Researcher: The target is a bacterial bifunctional deaminase-reductase C-terminal domain-containing protein from Eubacteriales.

Target sequence: MNKLILYIAMSLDGYIAEKDGGIRFLEETPGPSPDLGYEKFYSSVQAVLLGGKTYRQIKNDLSPGKWPYEGMPCYVCTRQQHPFDPNVQFTSLPPGRQVLDLISKDHSGNIWLMGGGEIIRCFMRENLIDQYYIYVMPTVLGDGIPLFPAGFPKTDLKLESCKNIGEIVELIYQKGANKG

Starting minibinder: MSKRTKKIIKRYFKYVLYFNKIIKAKKKGKKLKKKYIDEDFDVPFSEENLEELGAKMGILNLQMQAALFADDD

Computed backbone of the complex, before any changes:
Amino acid sequence: MNKLILYIAMSLDGYIAEKDGGIRFLEETPGPSPDLGYEKFYSSVQAVLLGGKTYRQIKNDLSPGKWPYEGMPCYVCTRQQHPFDPNVQFTSLPPGRQVLDLISKDHSGNIWLMGGGEIIRCFMRENLIDQYYIYVMPTVLGDGIPLFPAGFPKTDLKLESCKNIGEIVELIYQKGANKG
Amino acid sequence: MSKRTKKIIKRYFKYVLYFNKIIKAKKKGKKLKKKYIDEDFDVPFSEENLEELGAKMGILNLQMQAALFADDD
Repeated sequence: MNKLILYIAMSLDGYIAEKDGGIRFLEETPGPSPDLGYEKFYSSVQAVLLGGKTYRQIKNDLSPGKWPYEGMPCYVCTRQQHPFDPNVQFTSLPPGRQVLDLISKDHSGNIWLMGGGEIIRCFMRENLIDQYYIYVMPTVLGDGIPLFPAGFPKTDLKLESCKNIGEIVELIYQKGANKG
Repeated sequence: MSKRTKKIIKRYFKYVLYFNKIIKAKKKGKKLKKKYIDEDFDVPFSEENLEELGAKMGILNLQMQAALFADDD
């Protein structure tokens, strides 16, 4: 059975980024990086799911000429027309269960919900994220772009694990029952 | 997205390309050349450094997702 996985950081007070989009609280300092489970996580991924804007940013600006996930099935949710790209599968299906059903026809493993923010919110609003890998940074931002927006339905989760990695807290939550 | 943030994300995607080569080589029991080094990285791309590379990939990936999340907000 597929698991849709969110792997993301936030400040202690729940922000993914500063108000201006800055990510300074996440920037590396000199010295050894803490092990945030990336190798195990990435090695478990059988498909990547991303929105159209994120696809265009990667394709045209951030990694032009060289798709970074070659050999990894990548599904792009978009209603915009794009030239053929052998690295991805475009779908005009709305982000939600229909997209997950599409992916599960060919893949039975973990699906990485890469982003951007709009597609993540679509799956979050419907409680379709199966696992939340949340890395809580040791910073109170005070304001910013929330990971969990106001006005979304209350969602109860089940704790799978909690551990500290230096000053960072790794929280792994599983999807709970849908409660309105 | 700022110039600094774009540089960080472009560096992350270069790491993804090399990280994939290491994982594929490891699964096939092959060795990568130790000269597979990018001057912009302080950790050589080799099987011996996979744990350290994985650690760098983790924080860089979180930076990438935060930046793309914020830019799509």

Modeller: All structures and binding effects here are computed estimates, untested by experiment.

Researcher: The binder's Val16, in helix 1, rests on target Pro68 and Tyr69, and its Asn61, in helix 2, on Tyr7, Tyr38 and Trp112. What happens to binding with Val16 to Tyr plus Asn61 to Leu?

Modeller: It likely stays put, so the starting design remains our reference. Both keep those partners, while the tyrosine adds a hydrogen bond to target Tyr42 and the leucine reaches Phe41. Small packing losses elsewhere may offset this.

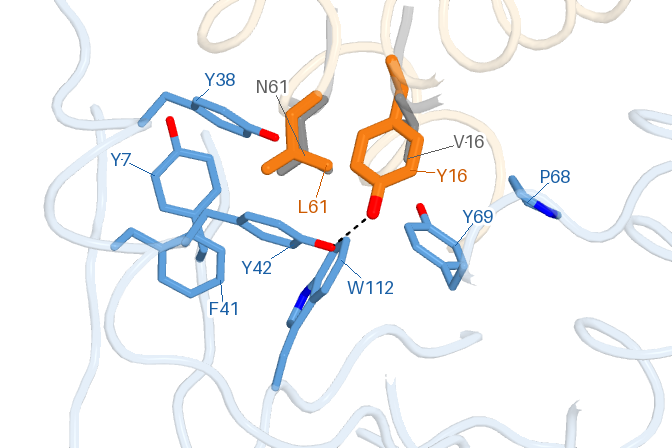
Val16 to Tyr and Asn61 to Leu near target Tyr42 and Trp112, with old side chains gray, new ones orange and target residues blue. These views use one predicted model apiece and draw its polar contacts as dashes; the description keeps to bonds found in a majority of the models.

Researcher: Binder Leu17 lies against target Lys66 and Pro68, while the terminal Asp73 forms a salt bridge with target Arg121 and touches Ile145. Imagine Leu17 to Ile with Asp73 to Asn. How would affinity compare?

Modeller: It is predicted to be higher, and this mutant becomes the reference. Isoleucine keeps the same partners, and asparagine gives up the salt bridge. The contacts don't explain the gain, and neither substitution can be credited alone.

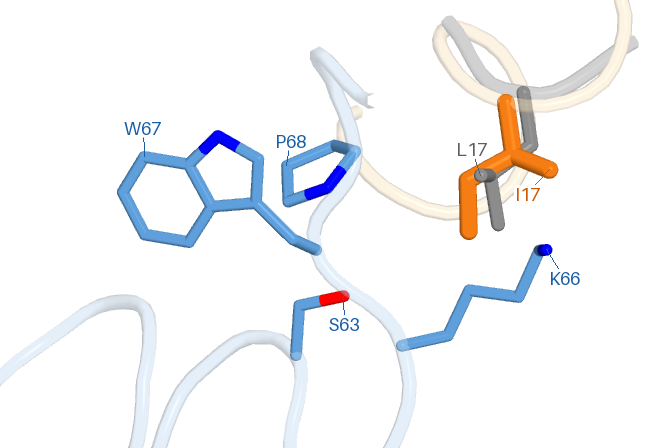
Leu17 to Ile beside target Lys66 and Pro68.

Researcher: In helix 2, Ala66 touches target Ile16, and Asp71 bonds to target Lys53 and Gln57. What happens to affinity with Ala66 to Val and Asp71 to Ser?

Modeller: Modelled affinity holds steady. Valine reaches further, to target Ile8, Ala9, Ile23 and Leu26, while serine keeps the hydrogen bonds but loses the Lys53 salt bridge. The pocket apparently has room for valine.

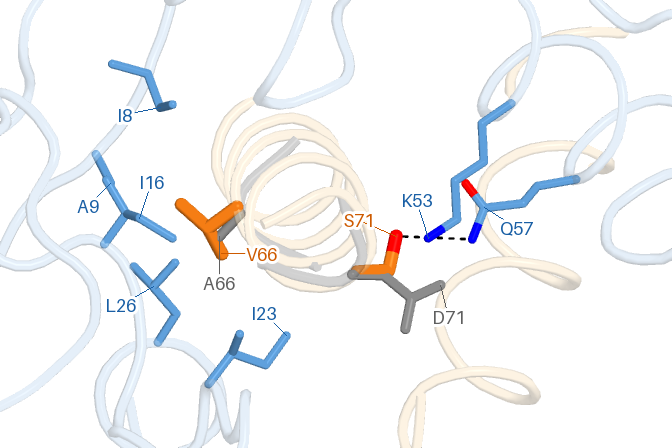
Ala66 to Val and Asp71 to Ser near target Ile16, Leu26, Lys53 and Gln57.

Researcher: Binder Gln63 meets target Ile23, Leu26 and Glu27, hydrogen-bonding to the Leu26 backbone. Describe the effect of Gln63 to Leu.

Modeller: Predicted affinity is about the same. Leucine keeps the packing without the hydrogen bond, suggesting that filling this partly greasy spot is enough.

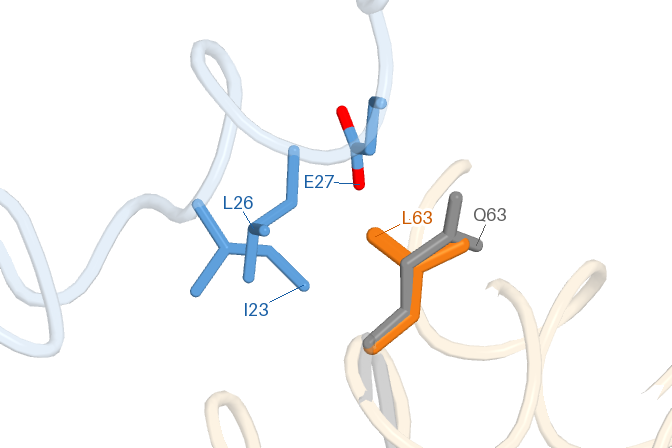
Gln63 to Leu against target Ile23, Leu26 and Glu27.

Researcher: Asn20, in helix 1, touches and hydrogen-bonds to target Tyr42. True or false: Asn20 to Lys weakens binding.

Modeller: False; predicted binding barely shifts. The longer lysine bonds instead to the backbone of target Pro68 and Glu70, probably an even trade.

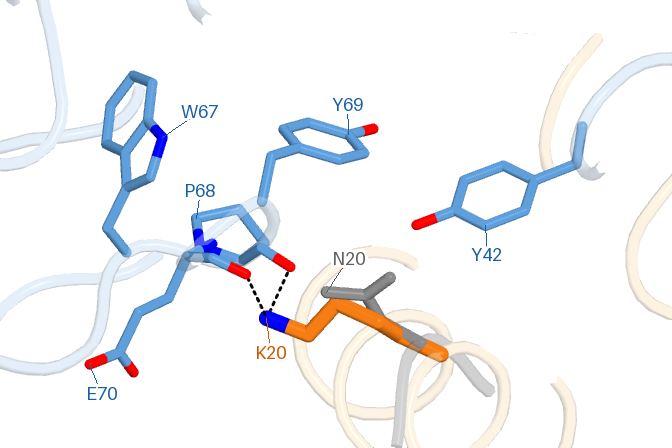
Asn20 to Lys near target Tyr42, Pro68 and Glu70.

Researcher: Binder Lys6 leans on target Asp61 and forms a salt bridge with it. Does the Lys6 to Arg mutant hold on more tightly?

Modeller: Seemingly not; its modelled grip stays similar. Arginine preserves the bridge, so either positive side chain appears to serve.

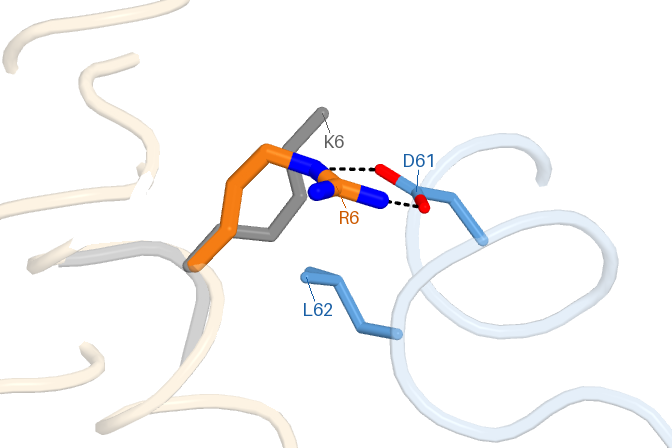
Lys6 to Arg beside target Asp61.

Researcher: Binder Phe19 sits on target Tyr38, Glu39 and Tyr42, whereas binder Leu68 only grazes the area around target Thr54. What do Phe19 to Tyr and Leu68 to Gln do to binding?

Modeller: It likely stays level. Glutamine hydrogen-bonds to Thr54, but the tyrosine retains only Tyr38, and binder Tyr12 loses its bond to that residue. The effects may cancel.

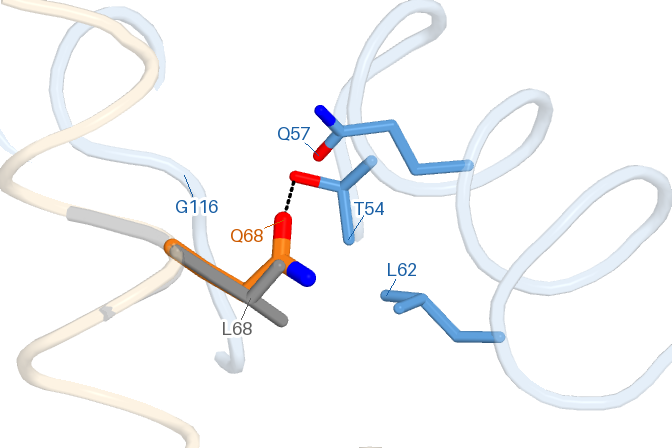
Leu68 to Gln near target Thr54 and Gln57.

Researcher: Early in helix 1, Arg4 forms a salt bridge with target Glu27, close to the positive Arg24, and binder Ile8 also touches Glu27. How would Arg4 to Ser with Ile8 to Ala compare?

Modeller: Expected affinity is comparable, though neither small residue keeps a stable contact. Relief of charge repulsion and a new hydrogen bond from binder Thr5 to Glu27 may compensate.

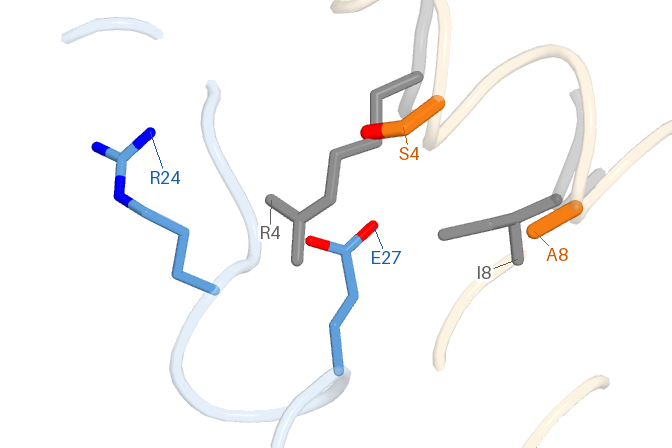
Arg4 to Ser and Ile8 to Ala near target Arg24 and Glu27.

Researcher: The binder's Ile23 just brushes target Glu39, Tyr42 and Ser43. What happens to affinity with Ile23 to Leu?

Modeller: It holds steady in the prediction. Leucine settles against Tyr42, but its similar size and greasiness probably make it equivalent.

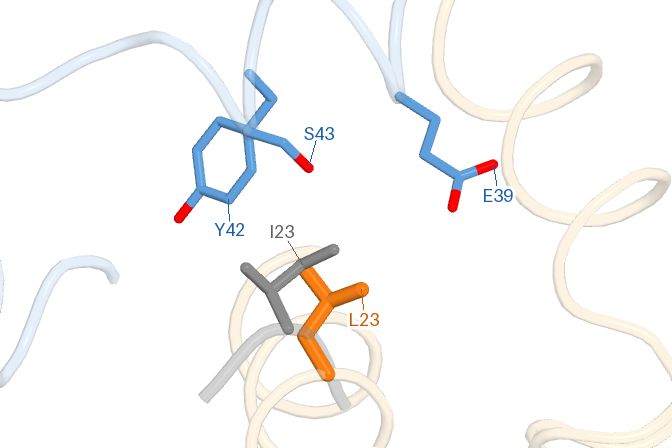
Ile23 to Leu by target Glu39, Tyr42 and Ser43.

Researcher: Binder Leu68 has only glancing contact with target Thr54, Gln57 and Leu62. Describe the effect of Leu68 to Met.

Modeller: Predicted affinity hardly moves. Flexible methionine fits against Thr54 and Leu62, apparently adding little.

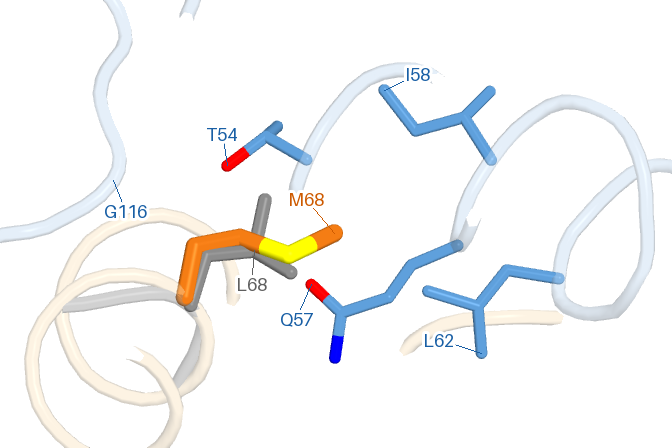
Leu68 to Met near target Thr54 and Leu62.

Researcher: In helix 2, Lys56 skims target Ser33, and Ile59 rests on target Leu36. True or false: Lys56 to His with Ile59 to Tyr weakens binding.

Modeller: False; computed binding is much the same. Histidine hydrogen-bonds to Ser33, and tyrosine keeps Leu36 while bonding to the backbone of target Leu26 and Glu28. Such bonds may merely replace those made with water.

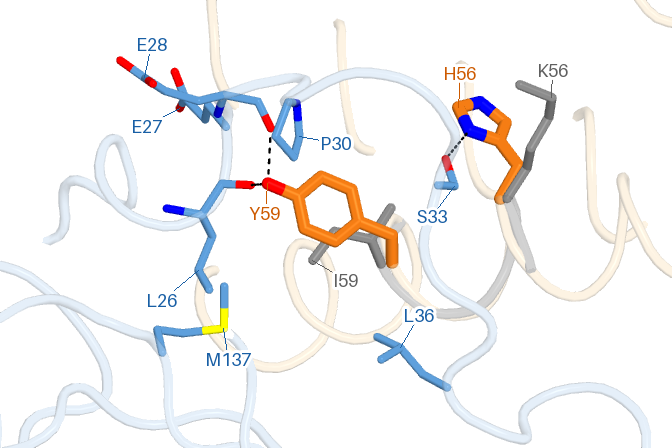
Lys56 to His and Ile59 to Tyr near target Leu26, Glu28, Ser33 and Leu36.

Researcher: Binder Ala67 scarcely reaches target Ile23. Does Ala67 to Thr tighten the hold?

Modeller: Seemingly not; the predicted grip is similar. Threonine makes just as little contact, so this position probably contributes little.

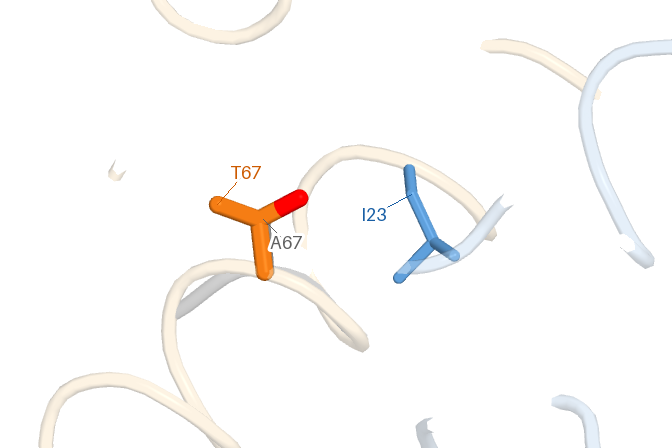
Ala67 to Thr near target Ile23.

Researcher: Binder Asp71 has a salt bridge and backbone hydrogen bond to target Lys53, and also bonds to Gln57. What happens with Asp71 to Ser alone?

Modeller: Binding likely stays put. Only the salt bridge goes, so the charge looks dispensable. That also suggests Ala66 to Val was roughly neutral in the earlier pair.

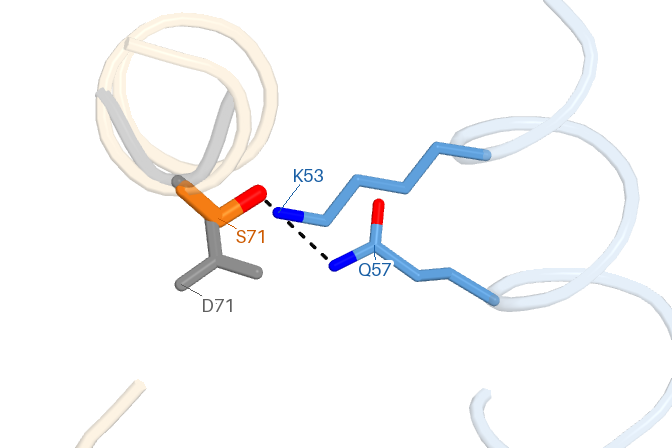
Asp71 to Ser beside target Lys53 and Gln57.

Researcher: Ala55, in helix 2, lies against Ser33 and Asp35 in a target loop. Imagine only Ala55 to Ile. How would affinity compare?

Modeller: It is predicted to exceed the reference, which this mutant now replaces. The partners are unchanged, but the larger side chain may cover the loop better. Binder Gln65 also gains a bond to the target's Met114 backbone, though that appeared in neutral mutants too.

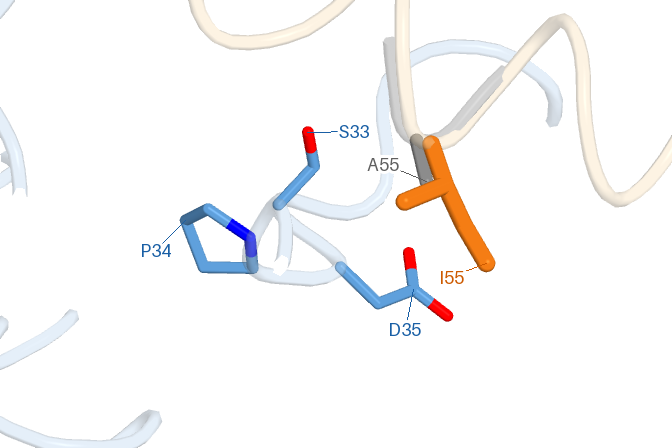
Ala55 to Ile against target Ser33, Pro34 and Asp35.

Researcher: In this reference, binder Ile23 rests on target Tyr42. What does Ile23 to Ala do to affinity?

Modeller: Predicted affinity falls, so we keep isoleucine. Alanine makes no lasting contact, and binder Phe19 slips off target Tyr38 and Tyr42. Since leucine was tolerated, hydrophobic bulk seems to matter here.

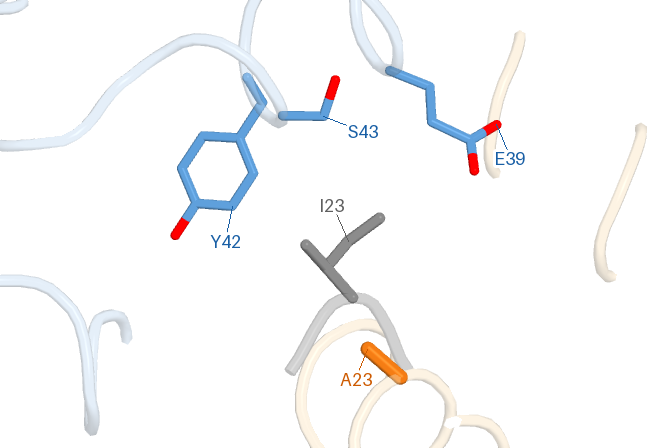
Ile23 to Ala by target Glu39, Tyr42 and Ser43.

Researcher: Binder Thr5 touches target Ile23, and binder Phe19 covers target Tyr38, Glu39 and Tyr42. Describe the effect of Thr5 to Ile with Phe19 to Tyr.

Modeller: Predicted affinity is little changed. Isoleucine keeps threonine's partner, and tyrosine stays on both aromatic rings but leaves Glu39. Binder Tyr12 again loses its bond to Tyr38, perhaps balanced by gains elsewhere.

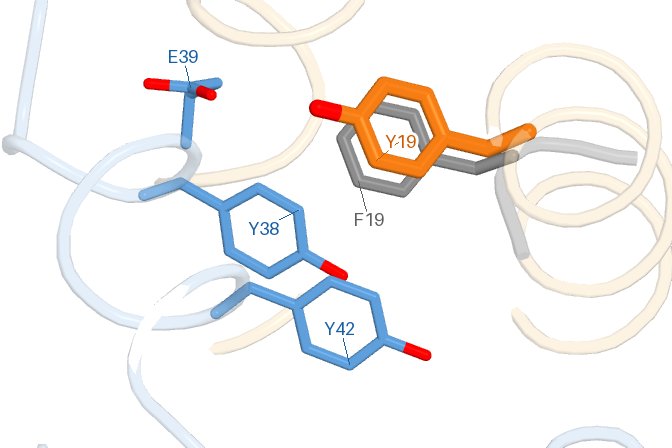
Phe19 to Tyr against target Tyr38, Glu39 and Tyr42.

Researcher: Lys27, further along helix 1, lies on target Ser43 and hydrogen-bonds to its backbone. True or false: Lys27 to Phe weakens binding.

Modeller: True, it is predicted to weaken, so lysine stays. Phenylalanine cannot donate that bond and finds no stable partner. Binder Phe19 and Ile23 also leave target Tyr42, suggesting lysine helps anchor this stretch.

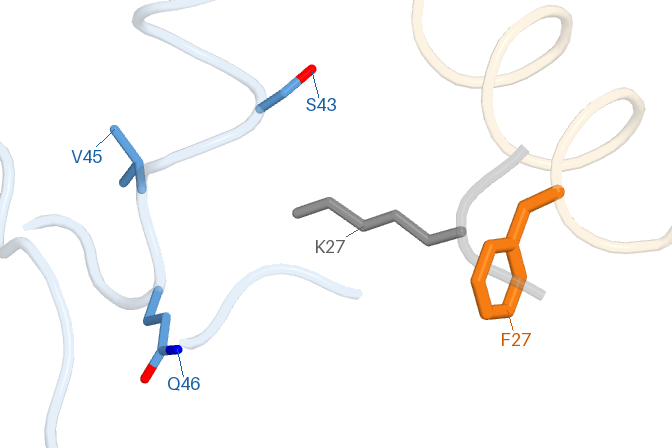
Lys27 to Phe near target Ser43, Val45 and Gln46.

Researcher: Binder Leu68 still only skirts target Thr54, Gln57 and Leu62. Does the Leu68 to Phe mutant grip more tightly?

Modeller: Seemingly not; its modelled grip is similar. The ring contacts those residues and target Ile58, yet, as with methionine, fuller packing brings no clear benefit. The site appears permissive.

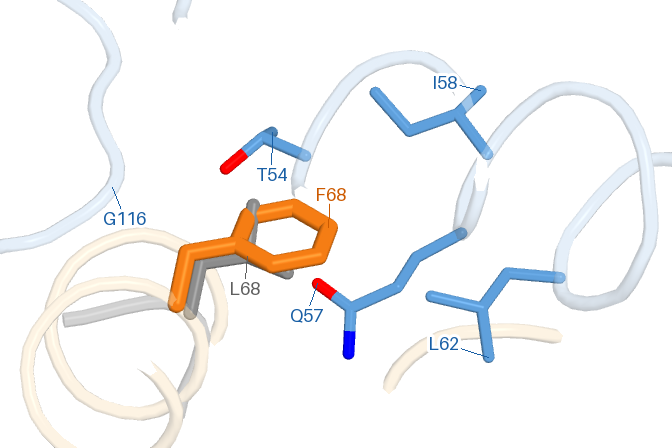
Leu68 to Phe among target Thr54, Gln57, Ile58 and Leu62.

Researcher: Which design is best overall?

Modeller: The one carrying Leu17 to Ile, Ala55 to Ile and Asp73 to Asn. It is predicted to bind better than the start, with a confidently modelled interface.

Final sequence: MSKRTKKIIKRYFKYVIYFNKIIKAKKKGKKLKKKYIDEDFDVPFSEENLEELGIKMGILNLQMQAALFADDN

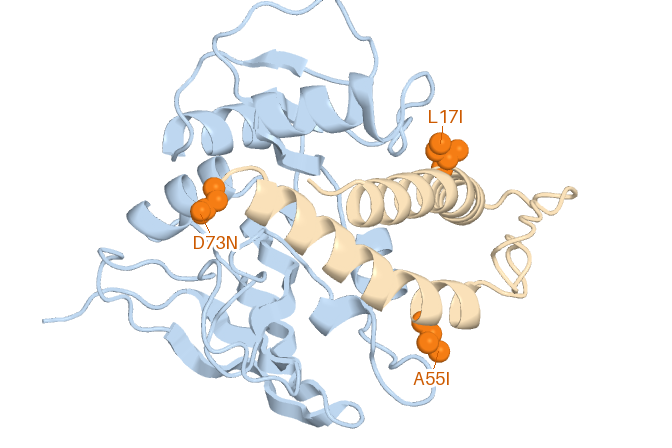
The final complex, with the target pale blue, the binder pale orange and the substituted side chains as orange spheres.

Researcher: What does this target want from a binder?

Modeller: The predictions favor two largely hydrophobic helical faces. On helix 1, binder Phe13, Val16 and Ile17 cover the area around target Pro68. An aromatic residue at binder position 19 and a bulky aliphatic one at 23 meet target Tyr42, while Lys27 bonds to the Ser43 backbone.

On helix 2, isoleucine is favored over alanine at 55. Binder Leu62, Met64 and Phe69 fill hydrophobic sites around target Tyr7, Trp112 and Ile16, respectively, and Gln65 and Asp72 bond to target backbone. These positions were never varied, so their importance is inferred from contacts alone.

The predictions argue against shrinking binder position 23 to alanine or replacing Lys27 with phenylalanine. Positions 63, 68 and 71 are forgiving, and added contacts alone often bring no predicted gain.